Scientist: The target is a STAS/SEC14 domain-containing protein from Hymenobacter, possibly just one domain of it.

Target sequence: MVATDTQPVLALNDRYGAPLAEFYYLPQGRVLYVHWHGNLTADEVIRAVTEGSTLMARYPFTRVLNDKRETSGDWSEALPWLEYEWLPLAVAGGIRAIAYLLSPDLESQIVSQEFMEDIGRQVHTALFLHEEPARLWLLQQQ

Starting minibinder sequence: SEAEELLDEAEELIEEAENSDDPEELLEEIEELLEEAIEILEEIAEERGDYKLAKKARDQLKKLEQADKDNKEKRVRFAKLAVLISKKFLNQ

Computed backbone of the complex, before any changes:
């Protein structure tokens, strides 16, 4: 659904020129779908989220779907920044729910789990293996 | 409070360090202010029996101290996070 006929509203490359993150606005459910690629580092996650946050001024998304299925790496150093700098702005901007499609890399999966534990009192969070259950869950979050 | 004054001073120096081409003395002073402030947080955390935010602030200070001295961007980020987390602890 999300990757075939839709153009991203923002596409970012890593420092080597390879794809890092493509952002798609899905009007049904007001979902920002983020397709992540490659071996993630904290610096690149922070840069991508910083640039992606500019989309809040243009698109009324309230839900985020992070697709990590093609990623690896330990981006855990980004977690304090996400919780203490990014999340307050995201909540003020209307974000109510965040879902992850899990990376096959166990190390990266653990980082997503830790993030959700850290922020789960502030926004609705959930992990999924497949896109359709994640999309359905996001639509149910108020 | 004494911890809040230390954190406010650190925050001012962090802004100055961010804009400096030679931030090493500023970053050293920031580290000293944060150490003193976080020690106070740790004493309060012990009395309350809740160490969660104090430990997170300590972790950011450790990352600042361990960071490559040539990486100003990361050092400033860790310092800012240590201040933000510490202020959150004091305001709960």
């Amino acid at each position: 659904m999300v990757a075939t006929d839709t153009q991203p509203v923002l596409a970012l490359n890593d420092r080597y020129g390879a794809p890092l993150a493509e952002f798609y606005y899905l009007p049904q459910g007001r979902v920002l779908y983020v397709h992540w690629h490659g071996n993630l580092t904290a610096d690149e996650v922070i840069r991508a989220v910083t640039e992606g946050s500019t989309l809040m001024a243009r698109y009324p998304f309230t839900r985020v779907l992070n697709d990590k299925r093609e990623t690896s790496g330990d981006w855990s150093e980004a977690l304090p920044w996400l919780e203490y700098e990014w999340l307050p702005l995201a909540v003020a901007g209307g974000i109510r729910a965040i879902a992850y499609l899990l990376s096959p890399d166990l190390e990266s999966q653990i980082v997503s789990q830790e993030f959700m534990e850290d922020i789960g009192r502030q926004v609705h969070t959930a992990l999924f293996l497949h896109e359709e259950p994640a999309r359905l869950w996001l639509l149910q979050q108020q | 409070s004494e911890a809040e004054e230390l954190l406010d001073e650190a925050e001012e120096l962090i802004e100055e360090a961010e804009n400096s081409d030679d931030p090493e003395e500023l970053l050293e002073e920031i580290e000293e202010l944060l150490e003193e402030a976080i020690e106070i947080l740790e004493e309060i955390a012990e009395e309350r029996g809740d160490y969660k935010l104090a430990k997170k602030a300590r972790d950011q200070l450790k990352k600042l101290e361990q960071a490559d001295k040539d990486n100003k961007e990361k050092r400033v980020r860790f310092a800012k996070l240590a201040v933000l987390i510490s202020k959150k602890f004091l305001n709960q």

Colleague: The structures and binding effects here all come from computation, not measurement.

Scientist: What does K80R do in the binder?

Colleague: This mutant outperforms the starting design in silico. In the binder's fourth helix, K80 only grazes target E85, whereas R80 rests against it. Arginine keeps the positive charge, and its longer reach and broad tip probably suit that acidic side chain. K80R becomes part of the parent sequence, the best design so far and the basis for each comparison.

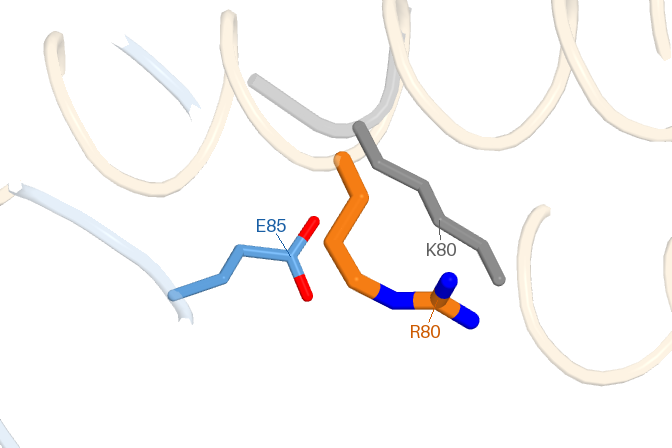
Binder K80R beside target E85, with the old side chain in gray, the new one in orange and target residues in blue. Throughout, dashed lines are the polar contacts of just the one model drawn; the description keeps to bonds found in a majority of the models.

Scientist: And R77L, in the same helix?

Colleague: It ranks far lower than the parent sequence. Binder R77 forms a salt bridge with target D43 and lies against target I46 and W81. With leucine, the binder has no reliably predicted placement. A hydrophobic side chain could suit I46 and W81, but it cannot pair with the aspartate.

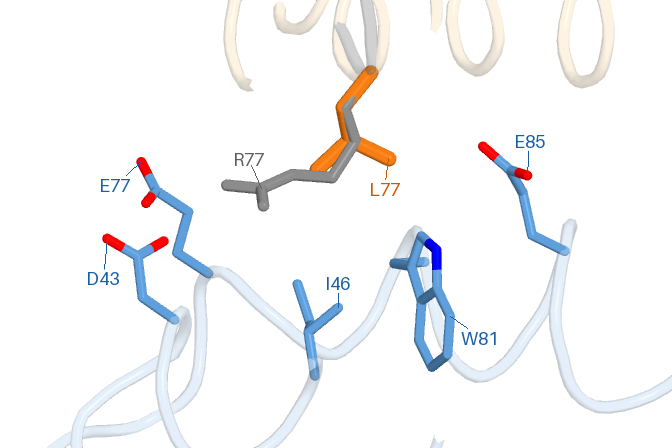
Binder R77L laid onto the parent's pose, with target D43, I46, E77, W81 and E85.

Scientist: How about a smaller residue there, R77A?

Colleague: The mutant underperforms badly in silico, and its position on the target is again uncertain. Alanine favors helices, but it lacks both the charge that meets target D43 and the length to cover target I46 and W81.

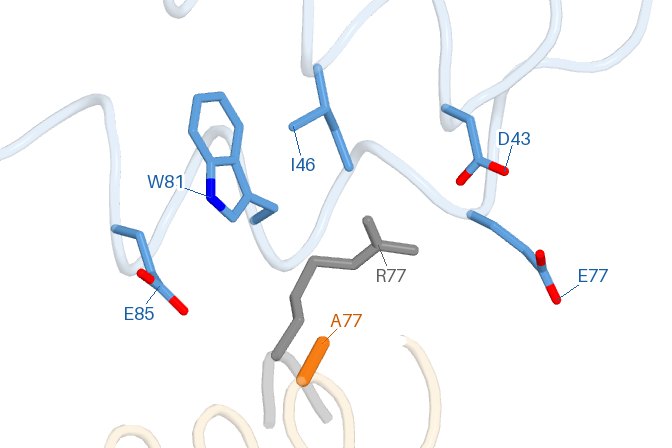
Binder R77A with target D43, I46, E77, W81 and E85.

Scientist: What happens with K74Y, a turn earlier?

Colleague: It ranks much lower. Binder K74 only brushes target D43 and E77, while tyrosine lies against D43 and hydrogen bonds to it. However, binder R77 loses its contact with target W81, and binder F78 loses its contact with target E77. The large ring may gain its hydrogen bond by disturbing its neighbors' fit.

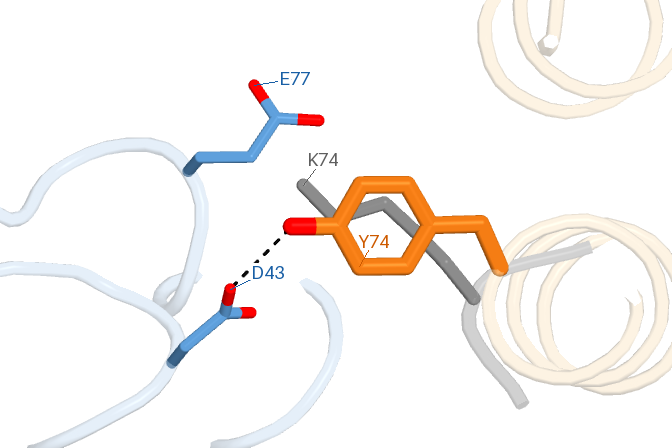
Binder K74Y with target D43 and E77.

Scientist: Next is I85V, farther along that helix.

Colleague: That mutant falls far below the parent sequence in the ranking. Binder I85 sits against target Y84, and so does valine. Having one carbon fewer could loosen the fit against the ring, but the contacts don't explain so large a drop.

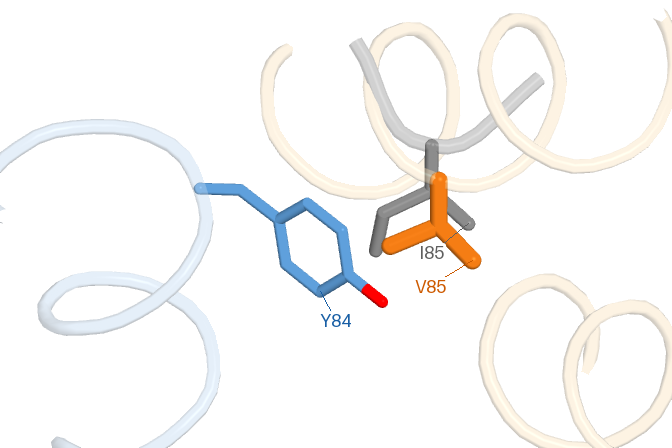
Binder I85V beside target Y84.

Scientist: In the binder's third helix, how does Q60R fare?

Colleague: It underperforms by a wide margin in silico. Binder Q60 rests on target P80, and with arginine no dependable complex emerges. Proline offers a compact, nonpolar surface with no charge to pair with, so the spot may be sensitive to the size and shape of what covers it.

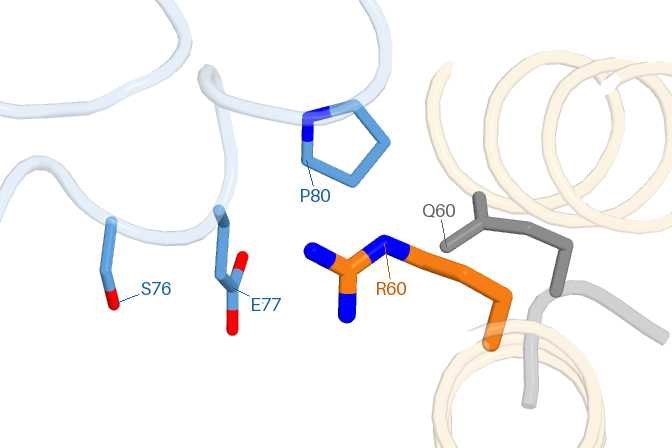
Binder Q60R with target S76, E77 and P80.

Scientist: And K63P?

Colleague: The ranking drops sharply. Binder K63 makes a salt bridge with target E77, and the proline mutant cannot be placed with confidence. Besides removing the charge, proline lacks the backbone hydrogen that a helix needs for its hydrogen bonding, so it may distort the third helix.

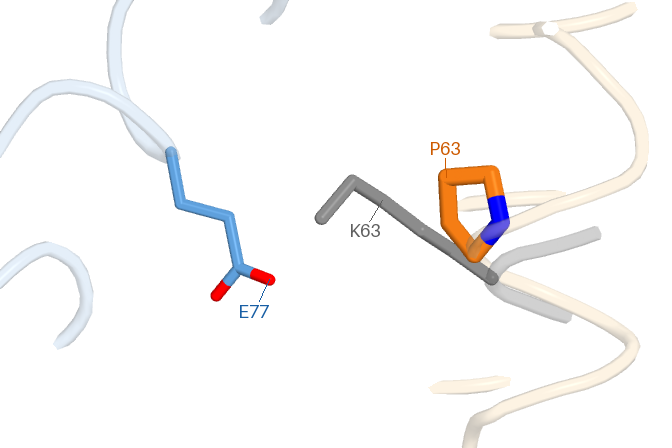
Binder K63P laid onto the parent's pose, with target E77.

Scientist: What about an aromatic residue in that helix, K56F?

Colleague: This one ranks far lower. Binder K56 lightly touches target E83, Y84 and D118. Phenylalanine keeps only a glancing contact with Y84, and the salt bridge from binder K63 to target E77 disappears too. With acidic residues flanking the tyrosine, a flexible, positive side chain probably fits better than an uncharged ring.

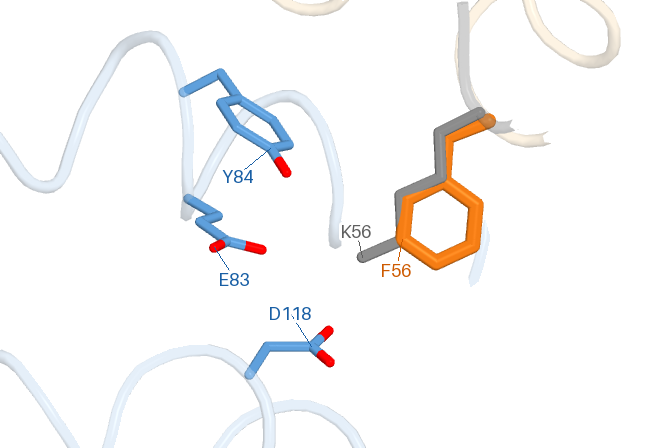
Binder K56F with target E83, Y84 and D118.

Scientist: How does the pair L53R+R77Y do?

Colleague: It heavily underperforms the parent sequence in silico. Binder L53, in the third helix, normally lies against target Y84, while binder R77 meets target D43, I46 and W81. The double mutant has no well-defined binding position. The other replacements of R77 suggest that losing it could be enough, but these two mutations cannot be judged separately.

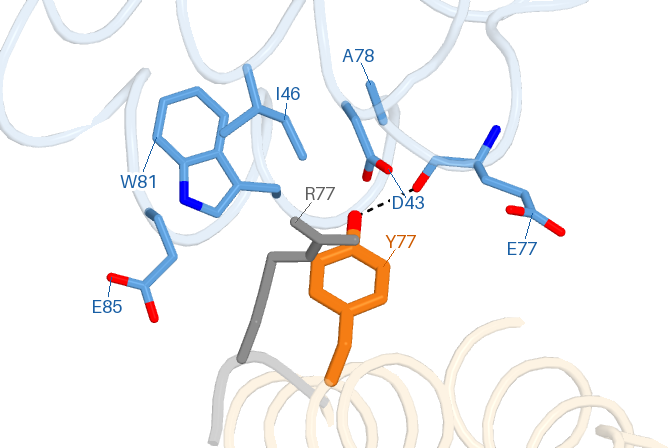
The R77Y mutation of the binder pair, with target D43, I46, E77, A78, W81 and E85.

Scientist: And R77I by itself?

Colleague: It also ranks far lower, with no trustworthy placement. Like leucine, isoleucine offers hydrophobic surface for target I46 and W81 but no charge for target D43. Arginine seems to suit this mixed patch by supplying both a hydrocarbon stem and a charged tip.

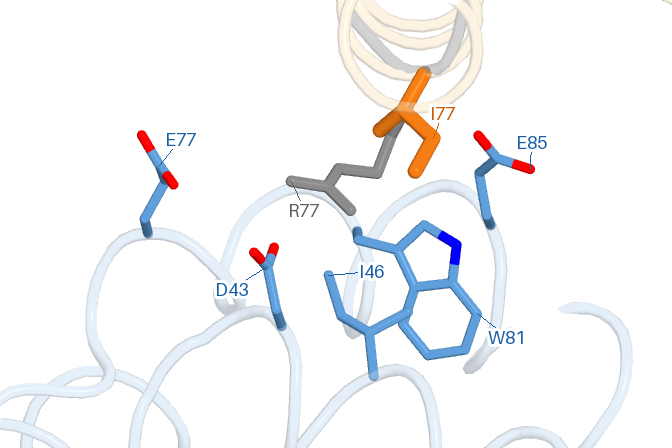
Binder R77I laid onto the parent's pose, with target D43, I46, E77, W81 and E85.

Scientist: What does F78I do next door?

Colleague: The mutant underperforms markedly in silico. Binder F78 leans on target E77, whereas isoleucine makes no consistent contact with the target. Binder K63 also loses its salt bridge to that glutamate, and binder L81 loses contact with target E85. The broad ring may help seat both binder helices.

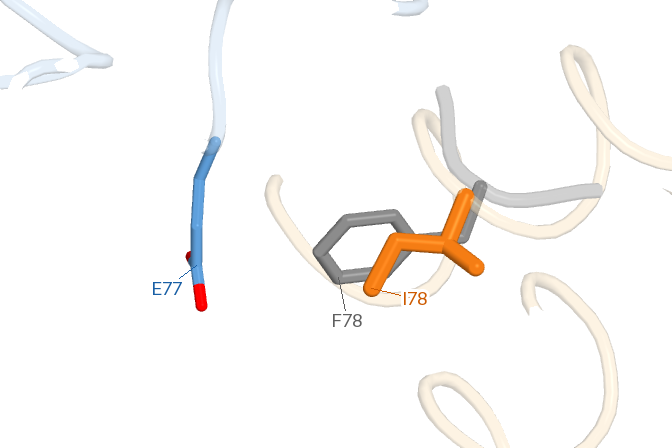
Binder F78I beside target E77.

Scientist: Now Q60V+K63R, both in the third helix.

Colleague: Together they rank far below the parent sequence. The modelled complex becomes too uncertain to say what replaces the contact of binder Q60 with target P80, or the salt bridge of binder K63 with target E77. Valine is shorter than glutamine and less suited to helices, but this mutant alone cannot tell us which mutation matters.

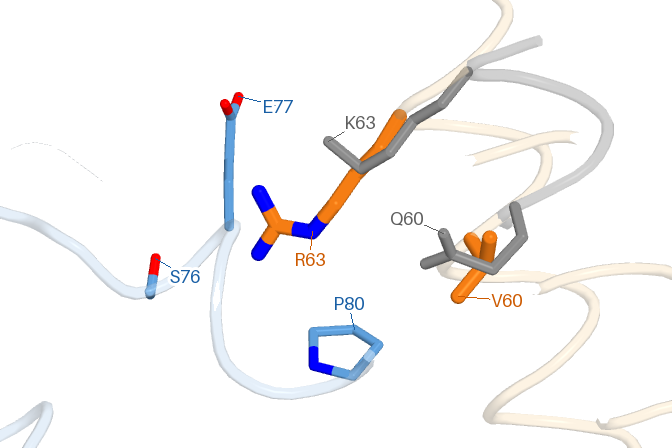
Binder Q60V+K63R with target S76, E77 and P80.

Scientist: What about K63R alone?

Colleague: It ranks about level, and the parent sequence stays as it is. Arginine only skims target E77 and P80, without the lysine's salt bridge, so that bridge appears dispensable. This points to Q60V, alone or in combination, as the trouble in the pair, and to helix distortion as the likelier trouble with K63P.

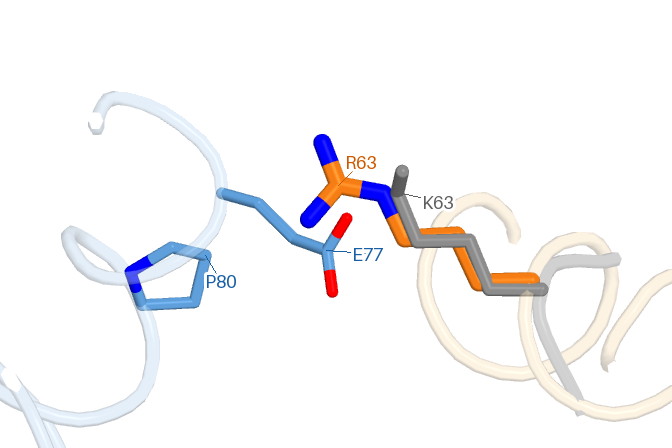
Binder K63R with target E77 and P80.

Scientist: Back in the fourth helix, how does L84I compare?

Colleague: It outperforms the parent sequence in silico. Leucine and isoleucine at this binder position both lie against target E85. Isoleucine branches closer to the backbone and might fit the glutamate's hydrocarbon portion more snugly, though the contacts show no difference. L84I is carried forward alongside K80R.

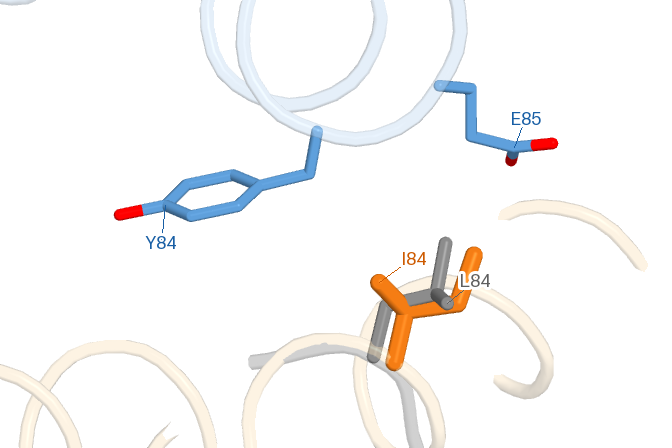
Binder L84I with target Y84 and E85.

Scientist: On that new parent sequence, what does R77S do?

Colleague: It ranks much lower, and the binder's placement becomes doubtful. In this parent, binder R77 forms salt bridges with target D43 and E77 while covering target I46 and W81. Serine is polar, but it is presumably too short to do either job, and it carries no charge.

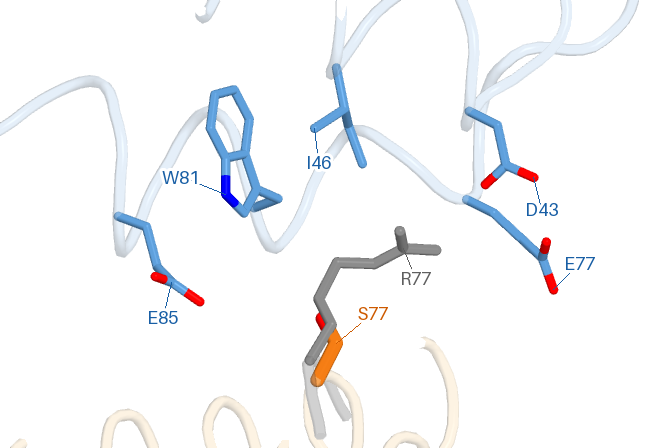
Binder R77S with target D43, I46, E77, W81 and E85.

Scientist: And K74H?

Colleague: It performs about the same in silico and is not kept. Binder K74 now has a salt bridge to target E77. Histidine instead rests against target D43 and hydrogen bonds to it, while binder R77 loses its own bridge to target E77. The gains and losses may cancel. Tyrosine reaches D43 too, but histidine's smaller ring may be easier to accommodate.

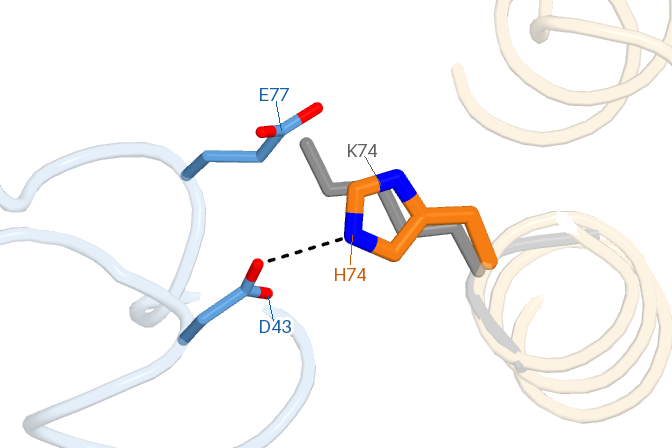
Binder K74H with target D43 and E77.

Scientist: How does K56F fare now that L84I is present?

Colleague: Once more it ranks far lower. Here binder K56 forms a salt bridge with target E83, and both lies against and hydrogen bonds to target Y84. Phenylalanine can make neither polar interaction and hardly reaches Y84, and binder Q60 comes away from target P80. The result on both parents suggests that a ring is a poor substitute for this lysine.

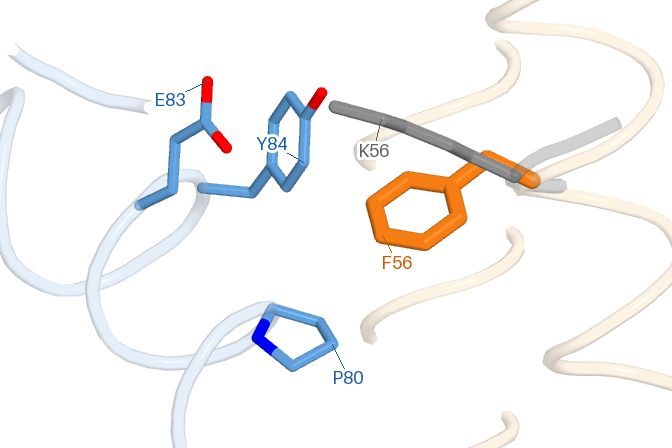
Binder K56F with target P80, E83 and Y84.

Scientist: What about I14V+K74R?

Colleague: This mutant outperforms the parent sequence in silico, and both mutations are kept. Binder position 14, in the first helix, has no regular contact with the target as either isoleucine or valine. Binder R74 retains the lysine's salt bridge to target E77, while binder K63 loses its bridge to that residue. Arginine might engage the glutamate better, or valine might subtly adjust the binder's fold. Neither mutation appears alone, so neither can take the credit.

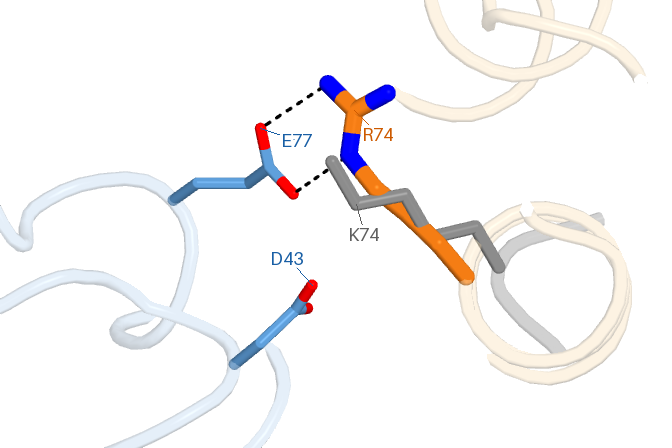
The K74R mutation of the binder pair, with target D43 and E77.

Scientist: Which design comes out best overall?

Colleague: The one carrying I14V+K74R+K80R+L84I. It ranks far higher than the starting design, and its interface is predicted with confidence. In this complex, binder R80 forms a salt bridge with target E85, and binder N71, in a loop, hydrogen bonds to target D43.

Final binder sequence: SEAEELLDEAEELVEEAENSDDPEELLEEIEELLEEAIEILEEIAEERGDYKLAKKARDQLKKLEQADKDNKERRVRFARLAVIISKKFLNQ

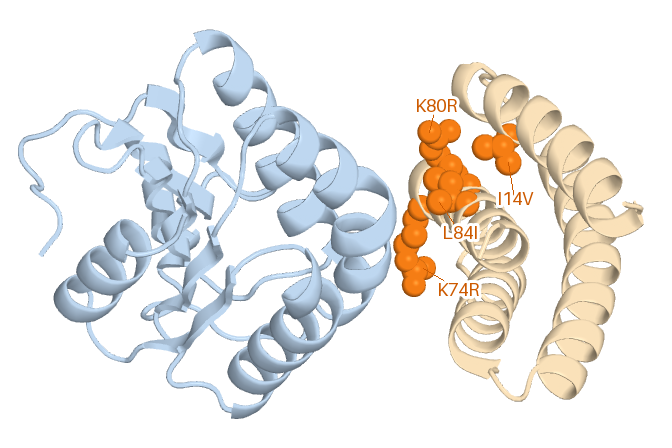
The whole final complex, with the target in pale blue, the binder in pale orange and side chains that differ from the start as orange spheres.

Scientist: So what does this target want from a binder?

Colleague: The predictions favor positive side chains facing its acidic helical surface, with close-fitting contacts over its exposed rings. Binder R77 looks central, pairing with target D43 and E77 while covering target I46 and W81. Arginines at binder positions 74 and 80 meet target E77 and E85, and lysine at binder position 56 serves target E83 and Y84.

For the close fit, the favored binder keeps F78 against target E77, Q60 over target P80, and L81 across target P80, W81 and E85. It prefers isoleucine to leucine at position 84, beside target E85. Binder L53, I85 and K88 gather around target Y84, although of these only I85 is changed on its own.

On the binder, the predictions argue against replacing R77 with a small or hydrophobic residue, shrinking F78 or I85, and exchanging Q60 for arginine or, less certainly, valine. They also disfavor phenylalanine at 56, tyrosine at 74 and proline at 63, though position 63 tolerates arginine. What they favor are conservative changes that preserve the charge and fit around these anchors.